User: How can an antibody grip a site that mixes lysine-rich loops with aromatic side chains on beta strands? The target is the S4 RNA-binding domain of Enterococcus faecalis tyrosine--tRNA ligase 1.

Target: KNIVDWLVDTEIEPSKRQAREDVSGGAISINGDRVTDLDFAVDPTQHFDGKFVVVRKGKKNYFLAKV

Starting Fv: VH: EVQLVESGGGLVQPGGSLRLSCAASGFNMDNHLMNWVRQAPGKGLEWVGEIIKILSLVTTHYAESVKGRFTISRDDSKNSLYLQMNSLKTEDTAVYYCARDHIRIGPWANPDRPFSPWGQGTTVTVSS VL: DIVMTQTPLSLSVTPGQPASISCKSSQSLLDPLGTNLLNWVLQKPGQSPQRLIYEASNRASGVPDRFSGSGSGTDFTLKISRVEAEDVGVYYCMQDVDPNTFGQGTKLEIK

In silico complex, binder last:
């Protein structure tokens, strides 16, 4: 699933517009890796036995998204 | 009571290596953003780098001036933070502090966590 | 890197009088949630730094209410309503947008 849709579906972002802005602006990291590609595909199976994805939104805000 | 105690400073020649330690007590370092900050003699404060562990994910970031030469790590069994300094330069001469910073982890996060004190610092002198 | 500019670099204040320190950043310090990632840090003579203010306006635990922070975006101010002898030291603003940077410091002295 593409990062923009995924961020909205998990409620980490309130809208696709905000999600695109935050991703392109470099505010989003997925499992420790900064992502700026709007077409990045989130693969929840890569870490934590596929149970969680760790999202950083800005420097101070972390989210644990359950899969 | 929350405490941070730095150790491992000393005199080292340019090109040498040194490992600093920061022992944390009164809290577990998991889910906290931990920092190294330094202060050269007579100068202001300079951020060196940070480490955070969320679940098993460990993330570090470094100031450009130390990237590639310094490594931050942790030892969970000792609740301790380390700064490995390689290829030291005279510019690295400073007092090194560790400090805890606040973060938010939603939706379970406590956004108003109190700020802990900095450690007392440990002095590194890089000189011929 | 975000450049943090403090003014003044030095203050000499009569005890009991107010003091004000400005900190300006080269870009906005607002995070995606609208939080200003700006701290004020005091280093008293011969001591470790201590954080006074976090998120621009929140006093850290144990900090007297004569200290207050304000501002948003790129312009921030630390105020001390009534300076006391124990307030002597160097005040730094620090931004928490990656990578962290500090202002040059403002040395506060008592007249």
């Amino acid at each position: 699933k593409n990062i923009v849709d995924w961020l909205v579906d998990t409620e980490i972002e309130p809208s696709k517009r905000q999600a695109r802005e935050d991703v392109s602006g470099g505010a989003i990291s997925i499992n420790g890796d900064r992502v700026t590609d709007l077409d990045f595909a989130v693969d929840p199976t890569q870490h934590f036995d596929g149970k969680f994805v760790v999202v950083r939104k800005g420097k101070k805000n972390y989210f644990l998204a359950k899969v | 009571e929350v405490q941070l105690v730095e150790s491992g400073g000393g005199l080292v020649q340019p090109g040498g290596s040194l490992r600093l330690s920061c022992a944390a007590s009164g809290f577990n370092m998991d889910n906290h953003l931990m920092n190294w900050v330094r202060q050269a003699p007579g100068k202001g404060l300079e951020w060196v780098g940070e480490i955070i562990k969320i679940l098993s994910l460990v993330t570090t970031h470094y100031a450009e001036s130390v990237k590639g030469r310094f490594t931050i790590s942790r030892d969970d069994s000792k609740n301790s933070l380390y700064l490995q300094m390689n290829s030291l330069k005279t510019e690295d001469t400073a007092v090194y502090y560790c400090a805890r910073d606040h973060i938010r982890i939603g939706p379970w996060a406590n956004p108003d966590r109190p700020f802990s004190p900095w450690g007392q610092g440990t002095t590194v002198t890089v000189s011929s | 890197d975000i450049v943090m500019t403090q003014t003044p670099l030095s203050l000499s204040v009569t005890p009991g009088q107010p003091a004000s320190i400005s900190c300006k950043s080269s870009q906005s310090l607002l995070d995606p949630l609208g939080t200003n990632l700006l701290n004020w840090v005091l280093q008293k003579p011969g001591q470790s730094p201590q954080r006074l203010i976090y998120e621009a306006s929140n006093r850290a635990s144990g900090v007297p209410d004569r200290f207050s922070g304000s501002g948003s975006g790129t312009d921030f101010t630390l105020k001390i309503s009534r300076v006391e002898a124990e307030d002597v030291g160097v005040y730094y603003c620090m931004q928490d947008v990656d990578p962290n940077t500090f202002g040059q410091g403002t040395k506060l002295e008592i007249k």

Reply: It has to accommodate positive charge while covering nonpolar surface. All structures and binding effects here are model predictions, and experiments might show otherwise. Numbering is sequential along each chain; binder residues carry VH or VL, and the rest are the target's.

User: VH Arg104 in CDR-H3 makes backbone hydrogen bonds with Lys60 and Tyr62. What does changing VH arginine 104 to tyrosine do?

Reply: Predicted affinity is higher, and this design becomes the template for further changes. The backbone bonds persist, and VH Leu57 gains contact with Gly32. Removing a positive charge beside Lys60 may help, though the contacts alone don't explain the gain.

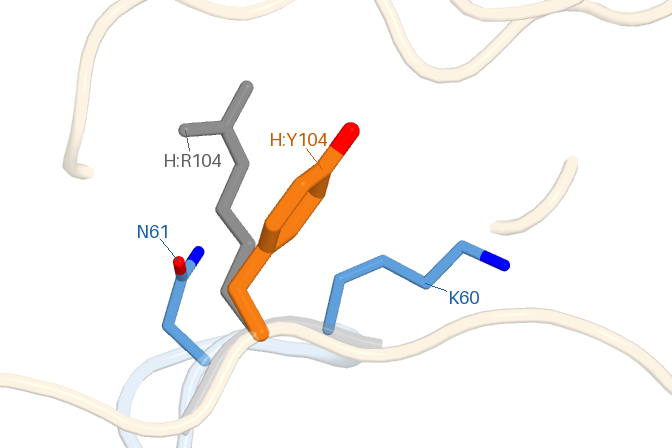
VH arginine 104 to tyrosine beside Lys60 and Asn61, with the old side chain gray, the new one orange and target residues blue. Each close-up shows one of several predicted models, with close polar atoms joined by dashes; the discussion ignores those that don't recur across predictions.

User: What about VH glutamate 50 to proline with VL valine 97 to tyrosine? The glutamate forms a salt bridge with Lys59, which the valine only grazes.

Reply: Computed binding goes down sharply, so the template stays. The model cannot place the antibody reliably. Proline cannot form that bridge and may distort the backbone, but either change could be responsible.

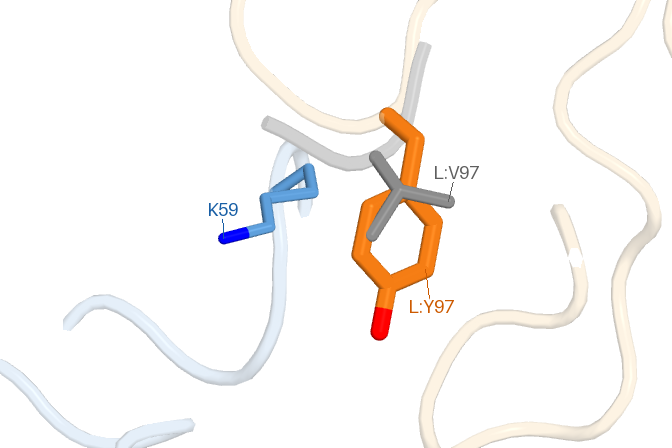
VL valine 97 to tyrosine, near Lys59.

User: VL Pro32 in CDR-L1 rests against Lys57 and Gly58. How does VL proline 32 to valine fare?

Reply: It ranks about the same and is not kept. Valine touches Ala27 and Lys57. Elsewhere, added packing may offset lost hydrogen bonds to Asn61 and Lys59.

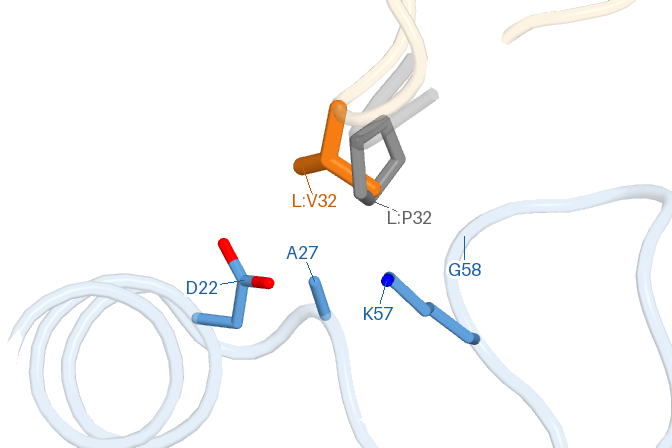
VL proline 32 to valine, among Asp22, Ala27, Lys57 and Gly58.

User: And VH glycine 106 to tryptophan? This CDR-H3 glycine pairs with the backbone of Tyr62.

Reply: Computed binding goes up greatly, making this the template. Tryptophan keeps that pairing, adds another with Leu64, hydrogen-bonds to Asn61 and lies against Phe63. VH Tyr104 and VH Ile105 also gain packing. The large ring probably covers surface that glycine leaves bare, settling the loop along the target's strand.

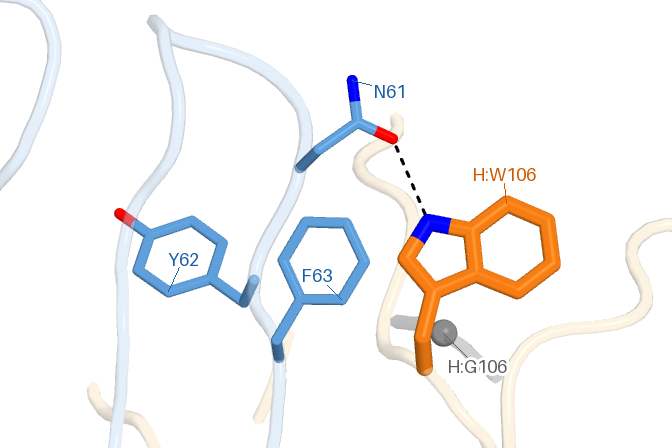
VH glycine 106 to tryptophan, beside Asn61, Tyr62 and Phe63.

User: Suppose VH histidine 102 to lysine accompanies VH tyrosine 104 to arginine. Both existing residues lean on Lys60 and make backbone bonds, and the tyrosine also touches Asn61.

Reply: The pair is expected to hurt badly. The backbone bonds survive, but the packing at both positions goes, as does the hydrogen bond from VH Trp106 to Asn61. Added positive charge near Lys60 is a plausible cause.

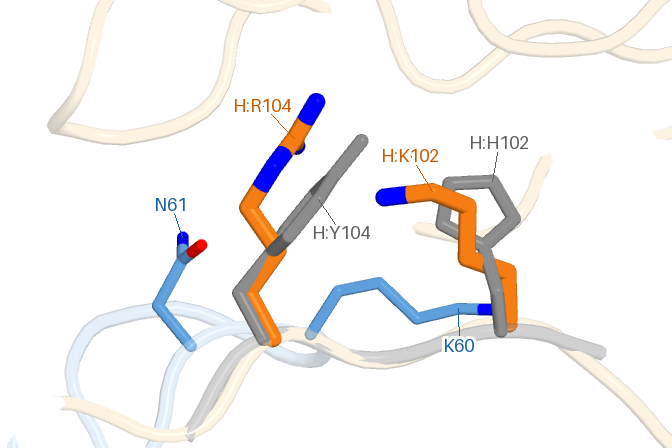
VH histidine 102 to lysine and VH tyrosine 104 to arginine, with Lys60 and Asn61.

User: VH Trp108 in CDR-H3 now contacts Leu64. Does VH tryptophan 108 to leucine matter?

Reply: Predicted affinity is essentially unchanged, and the template keeps tryptophan. Leucine reaches Leu64 too, suggesting that a smaller nonpolar group suffices.

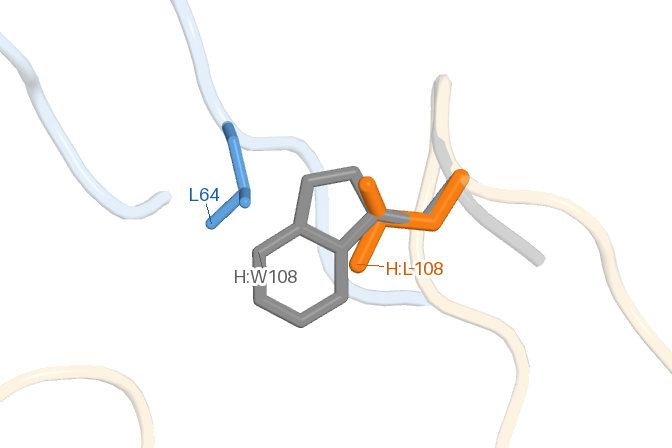
VH tryptophan 108 to leucine, next to Leu64.

User: What of VH isoleucine 103 to valine with VL asparagine 100 to proline? The isoleucine sits against Lys60 and Tyr62, while the CDR-L3 asparagine hydrogen-bonds to Lys59.

Reply: This design ranks higher, and both changes enter the template. Valine keeps the same partners, while proline only brushes Lys59. The contacts don't explain the gain; proline may stiffen its loop, but neither change is tested alone.

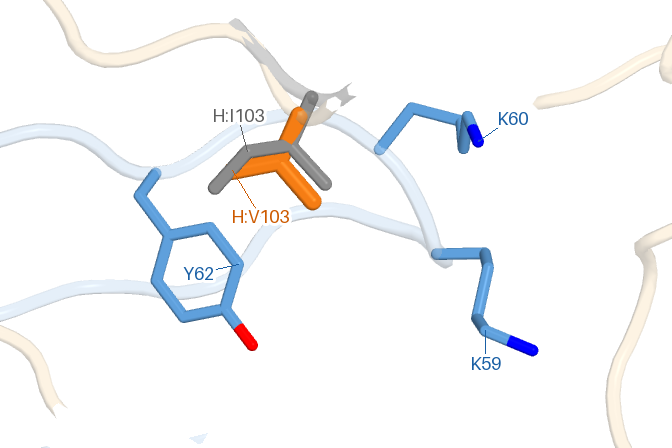
VH isoleucine 103 to valine, with Lys59, Lys60 and Tyr62.

User: VL Asp31 in CDR-L1 makes only glancing contact with Asn61. What follows from VL aspartate 31 to lysine?

Reply: By the model, the antibody is much less likely to bind. Lysine finds no stable partner, and neighboring VL Pro32 loses Lys57 and Gly58. Reversing the charge may push this loop away from the basic surface.

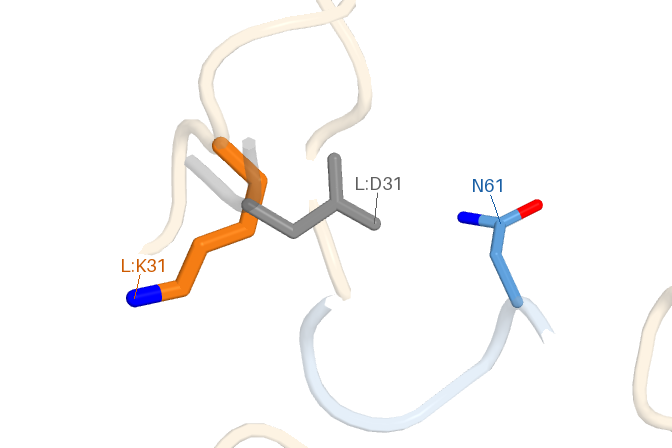
VL aspartate 31 to lysine, near Asn61.

User: Consider VH tyrosine 104 to arginine plus VH tryptophan 106 to glycine. Between them, these rings cover Lys60, Asn61 and Phe63.

Reply: Predicted affinity is far lower. The restored starting residues keep backbone bonds to Lys60 and Tyr62, but lose the ring packing and their bonds to Asn61 and Leu64. That fits the earlier gain from each aromatic residue separately.

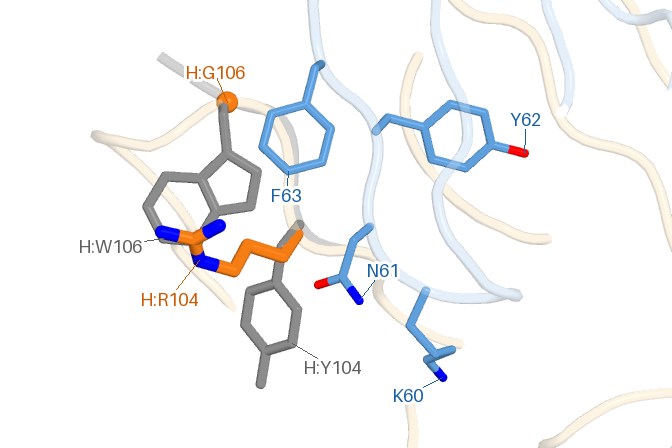
VH tyrosine 104 to arginine and VH tryptophan 106 to glycine, along Lys60 through Phe63.

User: In CDR-H2, VH Leu55 meets Phe48 and Phe52, and VH Thr59 meets Gly32. What about VH leucine 55 to tryptophan with VH threonine 59 to lysine?

Reply: The design ranks far lower, with no dependable binding arrangement to inspect. Tryptophan may crowd the phenylalanines, or lysine may add unwelcome charge.

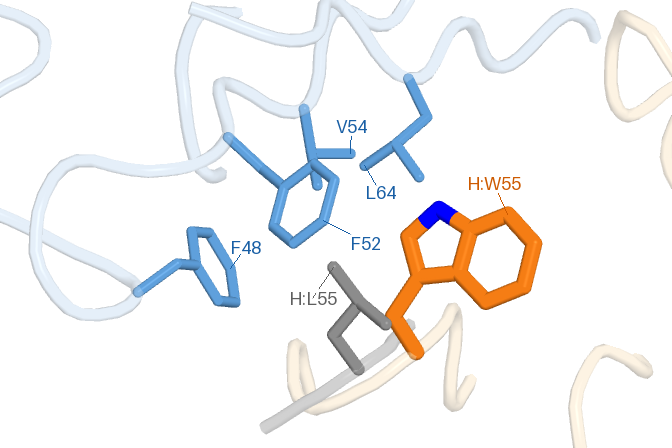
VH leucine 55 to tryptophan, with Phe48, Phe52, Val54 and Leu64.

User: And VH leucine 57 to tyrosine with VL proline 32 to lysine? The leucine contacts Asn31, Gly32, Phe48 and Val54; the proline contacts Asp22, Lys57 and Gly58.

Reply: Computed binding goes down steeply. Tyrosine loses Val54, lysine shifts to Gly25 and Ala27, and the bridge from VH Glu50 to Lys59 breaks. Extra bulk, extra charge or both may displace the loops.

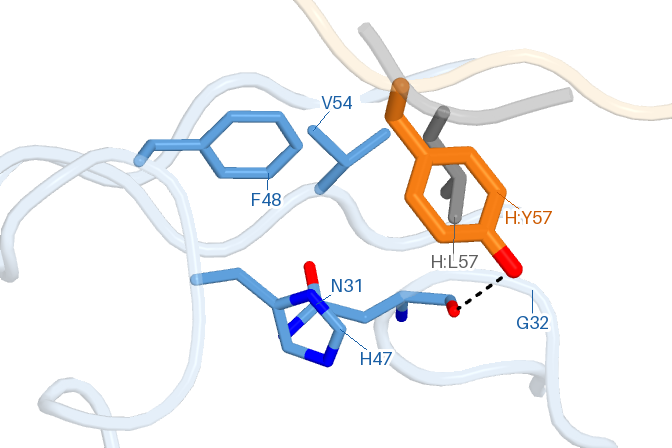
VH leucine 57 to tyrosine, among Asn31, Gly32, Phe48 and Val54.

User: How does VH tyrosine 104 to histidine compare, given the tyrosine's packing against Lys60 and Asn61?

Reply: It is expected to hurt greatly. Histidine retains the backbone bonds without that packing, and VH Trp106 loses its bond to Asn61. The smaller, more polar ring seems a poor substitute, so tyrosine probably offers more than the absence of charge.

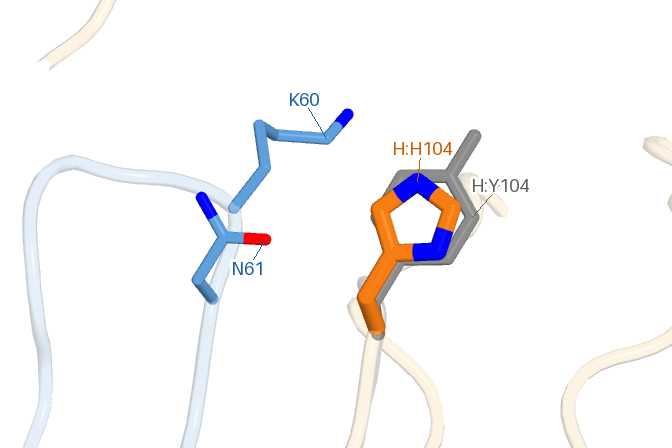
VH tyrosine 104 to histidine, beside Lys60 and Asn61.

User: VH Glu50 in CDR-H2 now forms salt bridges with Arg56 and Lys59. What does VH glutamate 50 to isoleucine do?

Reply: Predicted affinity is much lower, and the complex's geometry becomes uncertain. Like proline earlier, isoleucine cannot pair with those charges, which suggests that the carboxylate is an anchor.

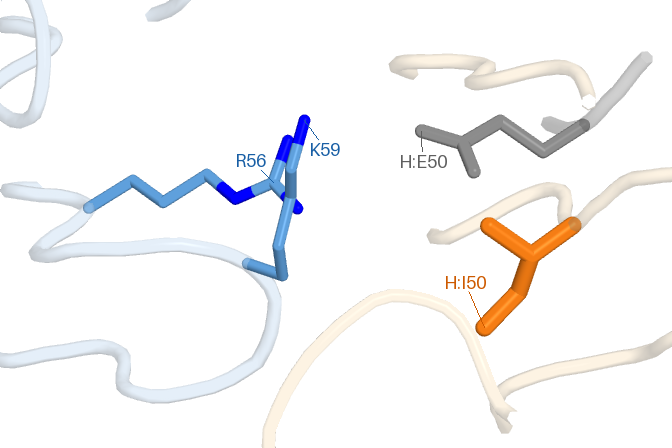
VH glutamate 50 to isoleucine, with Arg56 and Lys59.

User: Take VH isoleucine 54 to proline with VH tyrosine 104 to phenylalanine. The isoleucine lies against Val54 and Tyr62, the tyrosine against Lys60 and Asn61.

Reply: Together they rank far lower, and the model settles on no trustworthy placement. Proline may bend CDR-H2, or the tyrosine hydroxyl may matter; this design cannot separate them.

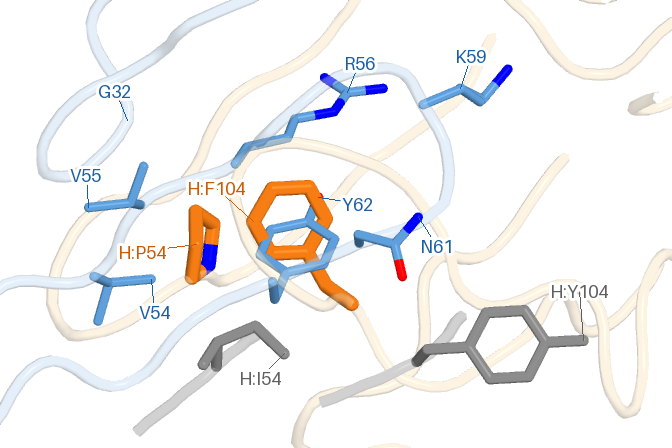
VH isoleucine 54 to proline and VH tyrosine 104 to phenylalanine, overlaid on the template's pose near Val54, Asn61 and Tyr62.

User: VL Leu37 in CDR-L1 flanks Lys60. What happens with VL leucine 37 to lysine?

Reply: Binding becomes far less likely, by the model. The new lysine makes no lasting target contact, and VH His102 and VH Tyr104 stop packing against Lys60. Repulsion probably disturbs how Lys60 sits between the chains.

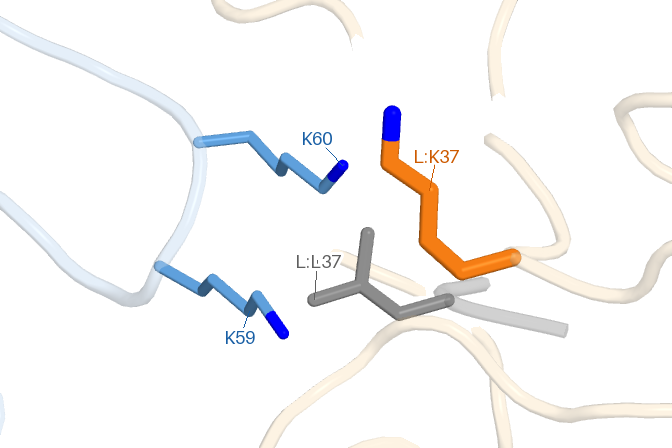
VL leucine 37 to lysine, near Lys59 and Lys60.

User: In the same loop, VL Leu33 touches Lys57 and Asn61. What about VL leucine 33 to glutamate?

Reply: Computed binding goes far down. Glutamate forms a salt bridge with Lys57, but CDR-H3 loses packing and a hydrogen bond at Lys60. The new charge pair apparently cannot replace the fit that leucine supports.

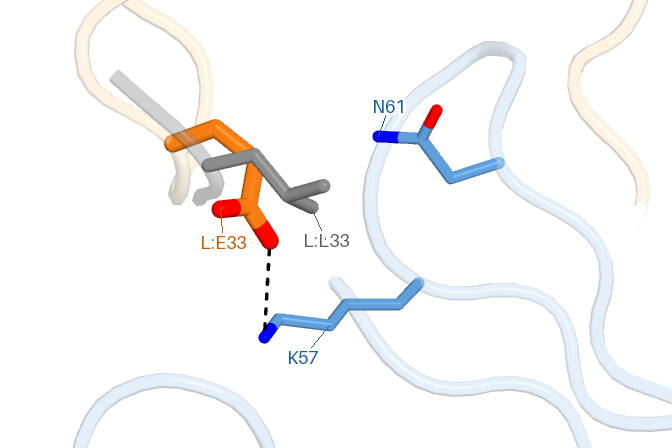
VL leucine 33 to glutamate, beside Lys57 and Asn61.

User: And VH leucine 55 to threonine, where the leucine meets Phe48 and Phe52?

Reply: That ranks much lower. Threonine contacts Leu64 instead of the phenylalanines, and packing around Lys60 thins. It is probably too short and polar for this aromatic patch.

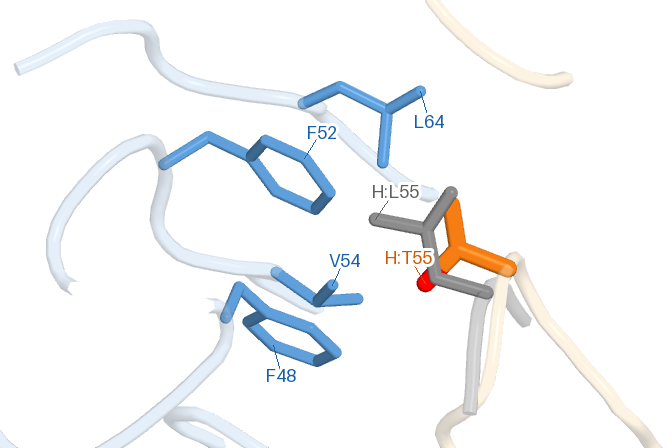
VH leucine 55 to threonine, among Phe48, Phe52, Val54 and Leu64.

User: What about VH tyrosine 104 to aspartate with VL leucine 33 to tryptophan? Both existing residues touch Asn61, with the tyrosine also against Lys60 and the leucine against Lys57.

Reply: The combination is expected to hurt severely. Tryptophan keeps leucine's partners and adds Phe63, while aspartate retains only the backbone bonds. Losing the tyrosine ring is a likely cost, though tryptophan's bulk may contribute.

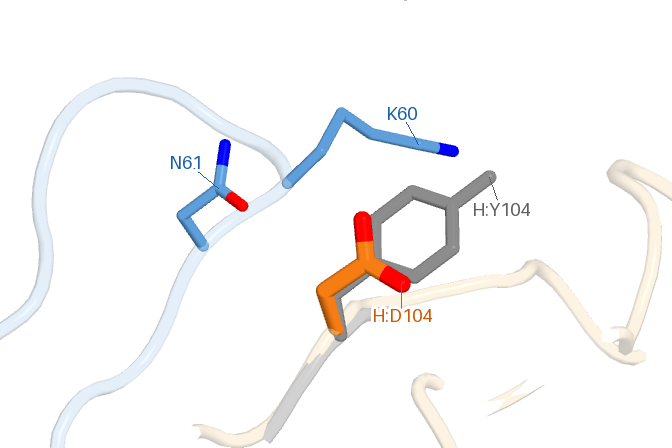
VH tyrosine 104 to aspartate, with Lys60 and Asn61.

User: Which design ranks highest overall?

Reply: The template carrying VH isoleucine 103 to valine, VH arginine 104 to tyrosine, VH glycine 106 to tryptophan and VL asparagine 100 to proline. Its predicted affinity is far higher than the starting design's, and its interface is modelled with confidence.

Final Fv: VH: EVQLVESGGGLVQPGGSLRLSCAASGFNMDNHLMNWVRQAPGKGLEWVGEIIKILSLVTTHYAESVKGRFTISRDDSKNSLYLQMNSLKTEDTAVYYCARDHVYIWPWANPDRPFSPWGQGTTVTVSS VL: DIVMTQTPLSLSVTPGQPASISCKSSQSLLDPLGTNLLNWVLQKPGQSPQRLIYEASNRASGVPDRFSGSGSGTDFTLKISRVEAEDVGVYYCMQDVDPPTFGQGTKLEIK

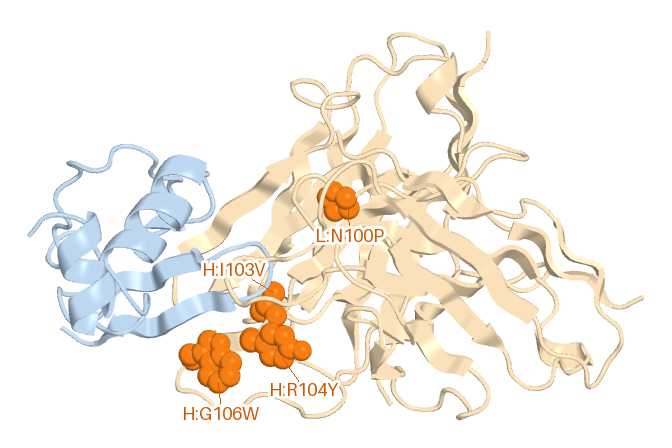
The whole final complex, with the target pale blue, the binder pale orange and the changed side chains as orange spheres.

User: What does this target want from a binder?

Reply: The predictions favor a CDR-H3 that pairs with the target's backbone from Lys60 to Leu64, with tyrosine at VH 104 covering Lys60 and Asn61, and tryptophan at VH 106 covering Phe63. They favor aliphatic side chains at VH 54, 55 and 57 against the patch of Phe48, Phe52, Val54 and Tyr62, although only VH 55 is tested alone.

The basic residues appear to want both countercharge and nonpolar cover. VH Glu50, VH Asp101 and VL Asp96 supply salt bridges, while VL Leu33 and VL Leu37 lie against Lys57 and Lys60. There is room for leucine at VH 108 and valine at VL 32. The predictions argue against adding positive charge near the lysines, removing the acid at VH 50, or trading nonpolar packing for a polar group, even one that gains a salt bridge.